# Designing a minibinder against Expansin-B6

A tyrosine sits on a strand of the target, close to an arginine, offering a binder both an aromatic surface and a hydrogen-bonding group. It belongs to the expansin-like EG45 domain of Expansin-B6 from Arabidopsis thaliana. All structures and binding outcomes here come from computation, not measurement.

Target sequence: GGACGFAVANPPLYGMVSAGGPSVFNNGIGCGTCFQILCNGHPACSRRPITVTITDECPGGPCASEPAHFDLSGKAMGALARPGQGDRLRSAGVLRVYYIRVECLYRRT

Starting minibinder, 86 residues: QEYSPNEFTLLIKDNSGKTYRVRLRREGDTYRIIEQSSDFPSSYLNKPLIFFEAEDDKLYATIDGKEFETQFTLGYVSLQPSEDDQ

Co-folded model of the target and the binder:
Amino acid sequence: GGACGFAVANPPLYGMVSAGGPSVFNNGIGCGTCFQILCNGHPACSRRPITVTITDECPGGPCASEPAHFDLSGKAMGALARPGQGDRLRSAGVLRVYYIRVECLYRRT
Amino acid sequence: QEYSPNEFTLLIKDNSGKTYRVRLRREGDTYRIIEQSSDFPSSYLNKPLIFFEAEDDKLYATIDGKEFETQFTLGYVSLQPSEDDQ
Repeated sequence: GGACGFAVANPPLYGMVSAGGPSVFNNGIGCGTCFQILCNGHPACSRRPITVTITDECPGGPCASEPAHFDLSGKAMGALARPGQGDRLRSAGVLRVYYIRVECLYRRT
Repeated sequence: QEYSPNEFTLLIKDNSGKTYRVRLRREGDTYRIIEQSSDFPSSYLNKPLIFFEAEDDKLYATIDGKEFETQFTLGYVSLQPSEDDQ
């Protein structure tokens, strides 16, 4: 799955993946890079950072109009939200977050 | 590996440019400093840390009224049920 050609559902990614807008995907150079993402402002956010791996591009729409844009997998979006609050967070449309590039650390189980 | 999702480590920088490492635990609407580098003033231990943003789209933190810069930067998440739902 995705423009980077990774098997995103399986170890080591376990579906914790995202597409990146142009600055993140960077014509493929962003493939395999990892980011911590923190949502702090929305009441449905867990306020715990999640970590995702970039596996796809999001070249248009909101992804193109803002710097550093992420189009999260369903699993990653769910992890960004408090338990049971994912649909409330999804209804925000475009969400302000804070991010930092991090070293990828993968589980084997 | 992520052993505790309520805990994470930040590098923060004071206004003189000195960088400190702090480990945080999320507790309700704030975060608590639970470990710190040895050069960080001990008066901040167990104080709440509160994130705020400023004009430069960076994430900042306040601890006991003092301001620190984090390494986090403003970005955006699209929440579309994208091509998989089409």

That tyrosine is the target's Tyr98, and the arginine is Arg96. The binder's seventh strand, residues 73 to 79, pairs with target backbone around Val97 and Phe70, while other binder residues meet the target's Arg47 loop. Each round makes substitutions in the incumbent, the best binder so far.

## The flanks of the binder's seventh strand

What comes of tryptophan in place of Gln1, glutamine in place of Asp29 and methionine in place of Phe72? Predicted binding is essentially unchanged, and the starting design stays. Trp1 reaches the target's Leu105, Gln29 trades a salt bridge with the target's Arg47 for a backbone hydrogen bond, and Met72 keeps phenylalanine's partners. Gains and losses may cancel.

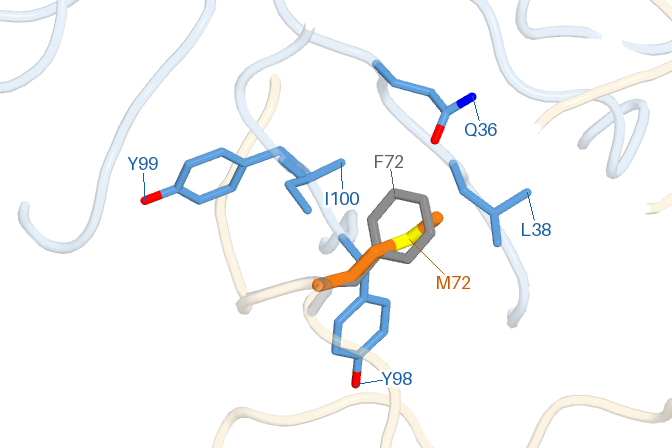
Methionine (orange) in place of Phe72 (gray), with target residues Gln36, Leu38, Tyr98, Tyr99 and Ile100 in blue. The close-ups each come from a single predicted structure, whose polar contacts are dashed; some don't hold up in repeat predictions, and the text doesn't count them.

What about asparagine in place of Gln80 and leucine in place of Glu83? This design is predicted to bind more tightly and becomes the incumbent. Gln80 only grazed the target's Asp71; Asn80 rests against it and forms a backbone hydrogen bond with the target's Leu72. Glu83 had no steady partner, whereas Leu83 settles among the target's Val17, Ser18, Ala19, Asp56 and Ser73. Longer backbone pairing and added nonpolar contact could both contribute.

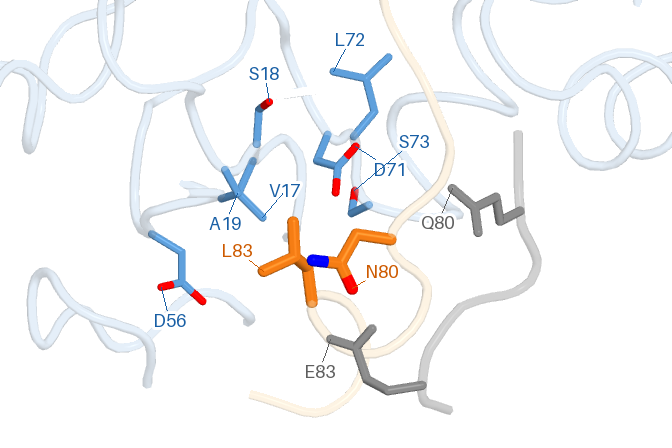
Leucine in place of Glu83 and asparagine in place of Gln80, with the old binder overlaid on the new pose, near target Val17, Asp56, Asp71 and Leu72.

How does the binder fare with aspartate in place of Phe8, glutamine in place of Leu74 and tyrosine in place of Leu83? Predicted binding is reduced, so none is kept. Asp8 exchanges contact with the target's Pro49 for a salt bridge to Arg48, and Gln74 brings a polar group to leucine's neighbours. Tyr83 leaves most of the target's Val17 patch for Gly2, Val8 and Gly74. Lost nonpolar packing may outweigh the new bonds, though no single substitution can be blamed.

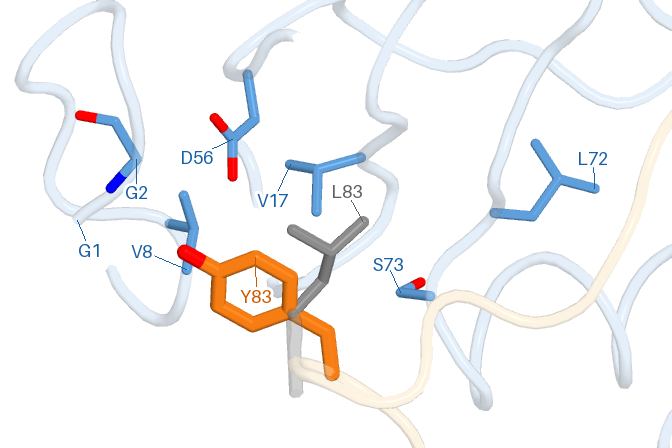
Tyrosine in place of Leu83, with target Gly2, Val8, Val17, Asp56 and Ser73.

## Beside the target's Tyr98

What does phenylalanine in place of Leu74 do alone? The design is predicted to bind more weakly, and leucine stays. The ring still meets the target's Arg96 and Tyr98 and also touches Pro67, while the binder's Tyr76 shifts from target Glu66 to Ser65. The extra bulk may disturb its neighbour's fit.

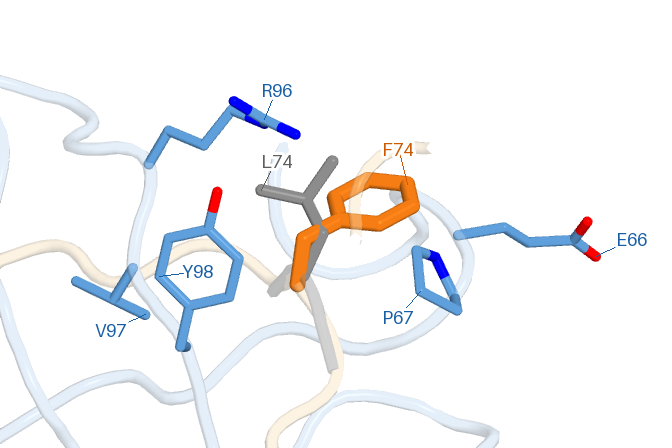
Phenylalanine in place of Leu74, beside target Glu66, Pro67, Arg96 and Tyr98.

And leucine in place of Phe72? Predicted binding is improved, giving a new incumbent. Leucine keeps the target's Tyr98, Tyr99 and Ile100 but no longer reaches Gln36 or Leu38. With no new partner, the contacts do not explain the gain.

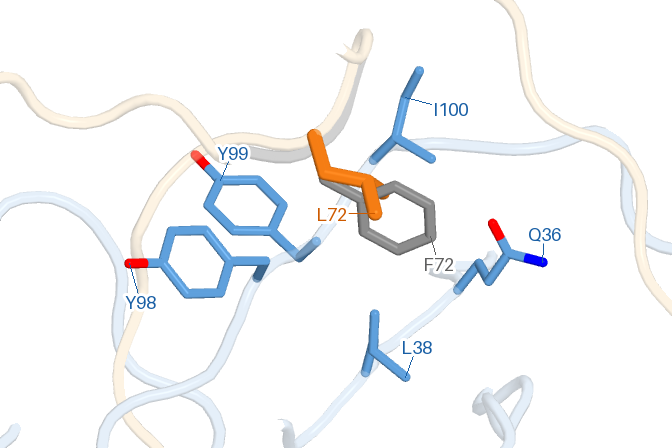
Leucine in place of Phe72, with target Gln36, Leu38, Tyr98, Tyr99 and Ile100.

## The target's Arg48 and Pro49

What follows from glutamine in place of Pro5, aspartate in place of Asn6 and leucine in place of Phe51? The result is predicted to bind more tightly, and all three are carried forward. Pro5 and Asn6 only brushed the target. Now Gln5 hydrogen-bonds to its Gln36 and the backbone of Pro49, and Asp6 forms a salt bridge with its Arg48. Leu51 largely withdraws from target Leu38 and Asn40, while the binder's Tyr3 gains target Tyr14 and Lys75. An acid plausibly suits this arginine-rich loop, but the round does not separate the substitutions.

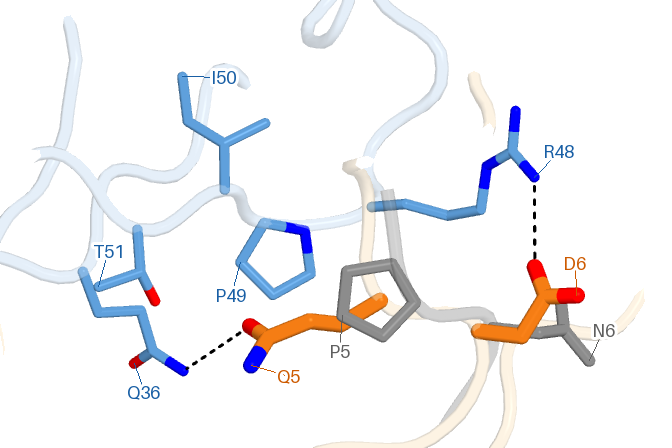
Glutamine in place of Pro5 and aspartate in place of Asn6, near target Gln36, Arg48 and Pro49.

What is the effect of tyrosine in place of Phe8? Predicted binding is reduced, and phenylalanine remains. Either ring lies against the target's Pro49, but the binder's Gln5 loses its packing there. Perhaps the added hydroxyl unsettles that neighbour.

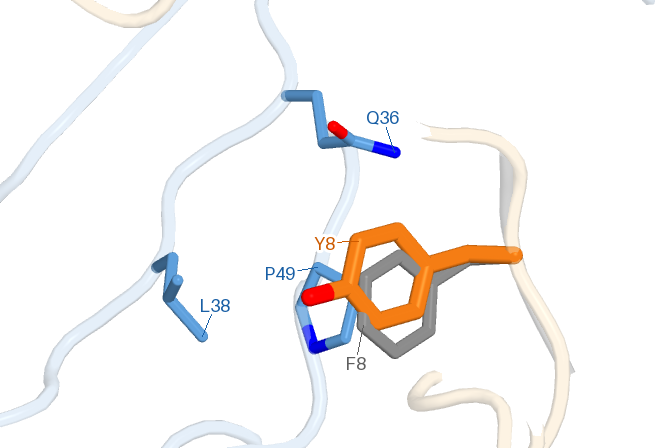
Tyrosine in place of Phe8, with target Gln36, Leu38 and Pro49.

## Along and beside the paired strands

How does lysine in place of Thr73 compare? Predicted binding is about the same, so the incumbent stands. Both residues lean on the target's Tyr99 and pair with its backbone, a bond that needs no particular side chain.

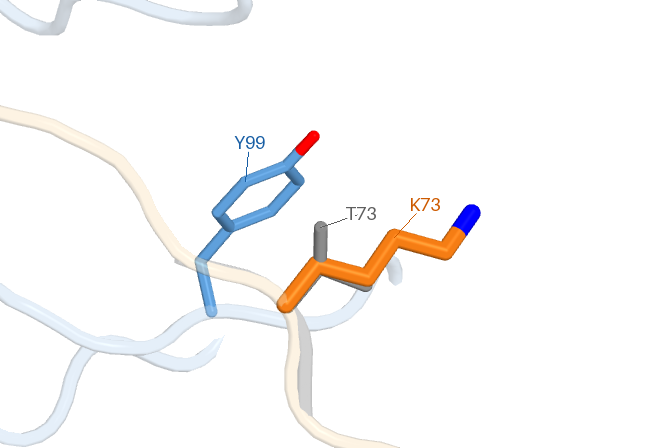
Lysine in place of Thr73, next to target Tyr99.

What happens with methionine in place of the binder's Leu72? Predicted binding is effectively unchanged, and leucine is retained. Methionine keeps the same partners and adds the target's Leu38, while the binder's Tyr3 loses its hydrogen bond to target Lys75. Reaching Leu38 appears to bring no net benefit.

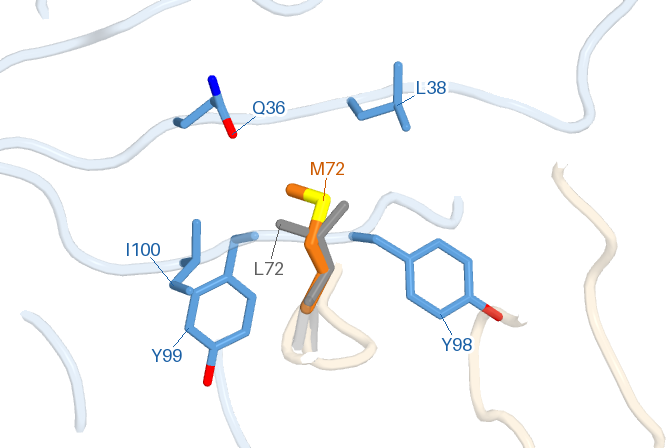
Methionine in place of binder Leu72, among target Leu38, Tyr98, Tyr99 and Ile100.

What of serine in place of Leu79? Predicted binding holds level, and the substitution is dropped. Serine still touches the target's Met77 and Arg90, which suggests that a large nonpolar side chain is optional here.

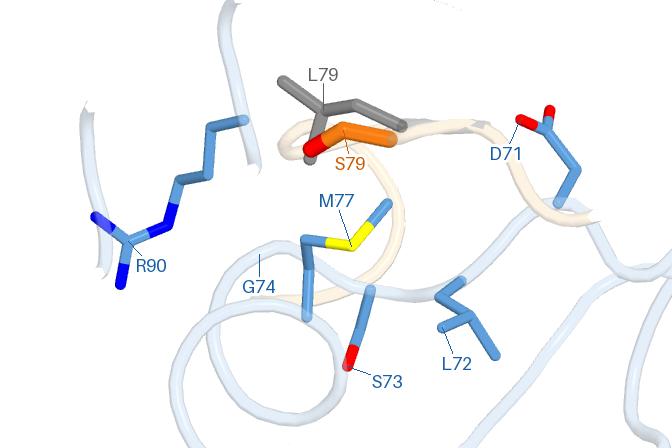
Serine in place of Leu79, near target Asp71, Met77 and Arg90.

Where does phenylalanine in place of Ser78 lead? It leaves predicted binding much as it was, and serine stays. Hydrogen bonds to the target's His69 and Asp71 give way to ring contacts with Pro62 and His69, while backbone pairing persists. One kind of contact may compensate for the other.

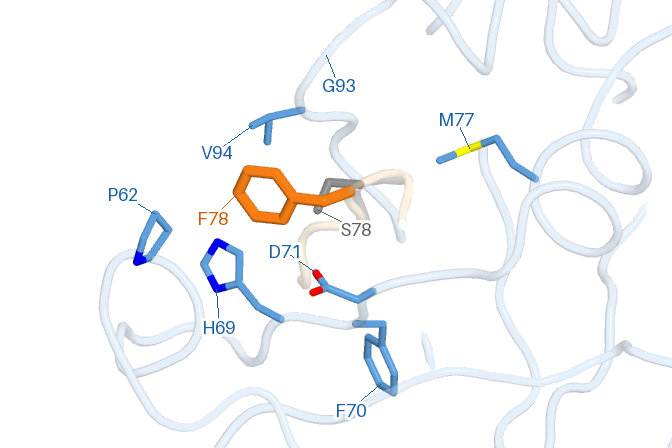
Phenylalanine in place of Ser78, with target Pro62, His69, Asp71 and Val94.

Does glycine in place of Lys58 alter anything? Predicted binding is about unchanged, and the incumbent remains. Both residues merely skim the target's Tyr98, so the lysine side chain probably contributes little.

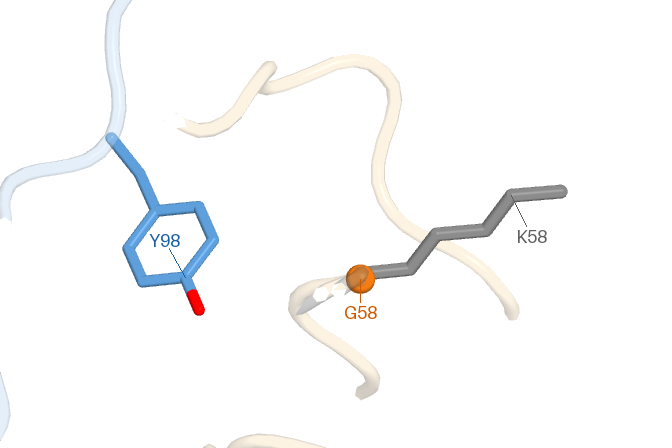
Glycine in place of Lys58, near target Tyr98.

And isoleucine in place of Gln71? Again predicted binding is essentially unchanged, and nothing is carried forward. Isoleucine rests on the target's Ile100, which glutamine scarcely reached, but the binder's Leu74 and Tyr76 lose target Pro67, possibly offsetting the gain.

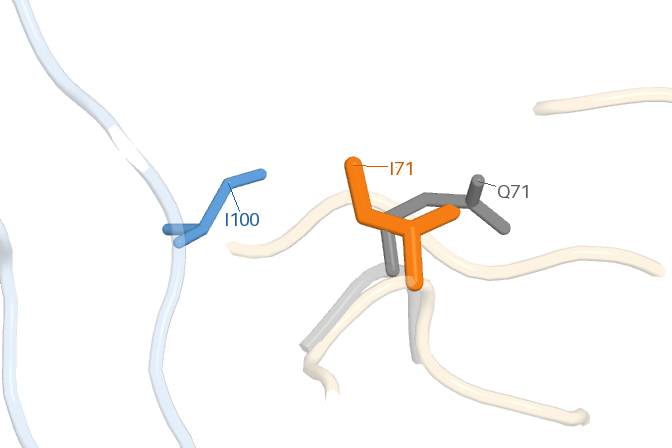
Isoleucine in place of Gln71, beside target Ile100.

## Around the target's Arg96 and the binder's N-terminal loop

What results from tyrosine in place of each of Gln5, Asp57 and Leu59? The design is predicted to bind far more weakly and is set aside. Tyr5 gives up the hydrogen bonds to the target's Gln36 and Pro49, and Tyr57 loses aspartate's salt bridge to target Arg96. Tyr59 keeps target Tyr98 and adds a bond to Asn40. The lost polar links are a likely cause, though their shares are unknown.

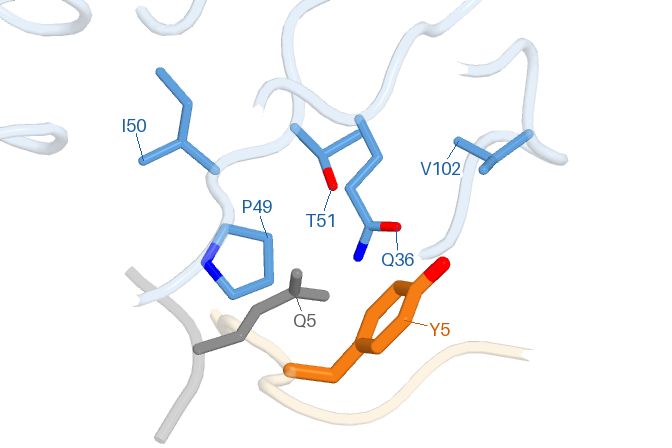
Tyrosine in place of Gln5, with target Gln36, Pro49 and Thr51.

How about lysine in place of Leu45, valine in place of Leu74 and aspartate in place of Gly75? Predicted binding is reduced, so the incumbent stays. Position 45 has no steady target contact either way, and Val74 falls short of the target's Pro67. Asp75 keeps its backbone pairing and bonds to target His69, but brings negative charge near Glu66. The binder's Tyr76 also loses its backbone bond to target Ala68. Repulsion, crowding and thinner packing could each play a part.

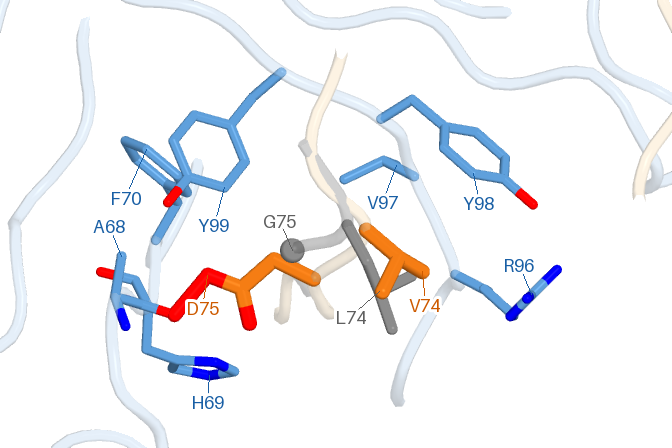
Aspartate in place of Gly75 and valine in place of Leu74, near target Ala68, His69, Arg96, Val97 and Tyr98.

What do glutamate in place of Ser4 and leucine in place of Glu53 bring? Predicted binding is greatly reduced, and neither is kept. Leu53 still touches the target's Tyr98 but cannot replace glutamate's salt bridge to Arg96 or its hydrogen bonds to Asn40 and Gly41. Glu4 loses serine's bond to target Arg48, and the binder's Tyr3 and Gln5 also lose contacts. Either disruption, or both, could account for the drop.

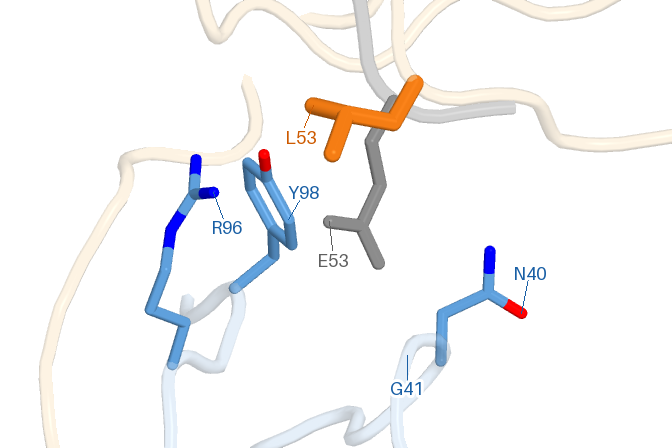
Leucine in place of Glu53, with target Asn40, Gly41, Arg96 and Tyr98.

## The whole interface

The best design is the incumbent from the sixth round, predicted to bind far more tightly than the start. Its new residues are Gln5, Asp6, Leu51, Leu72, Asn80 and Leu83.

Final sequence: QEYSQDEFTLLIKDNSGKTYRVRLRREGDTYRIIEQSSDFPSSYLNKPLILFEAEDDKLYATIDGKEFETQLTLGYVSLNPSLDDQ

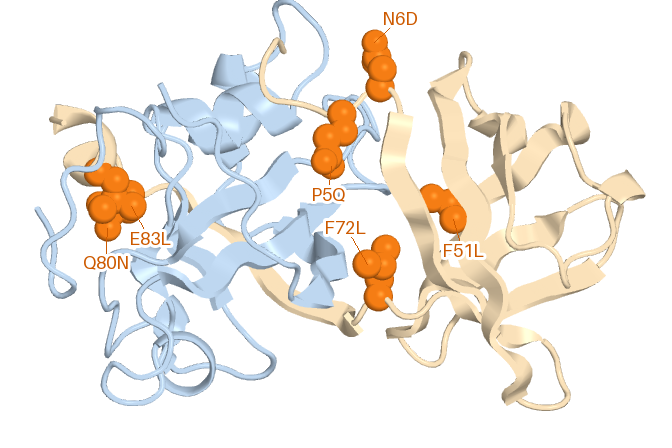
The final complex, with the target pale blue, the binder pale orange and side chains that differ from the start as orange spheres.

So what does this target want? The predictions favor a binder strand paired with the target's backbone, with latitude in the side chains at binder positions 73, 78 and 79. Beside the target's Tyr98, they favor leucine over phenylalanine at binder positions 72 and 74, with methionine also tolerated at 72. Against the target's Pro49, they favor phenylalanine over tyrosine at position 8.

Evidence from grouped substitutions is less specific. It supports asparagine at binder position 80, nonpolar leucine at 83, hydrogen-bonding Ser4 and Gln5, and acids facing the target's arginines: Asp6 toward Arg48, and Glu53 and Asp57 toward Arg96. The same predictions argue against trading those polar partners for bulky or nonpolar residues, and against putting an acid in place of the binder's Gly75, close to the target's Glu66.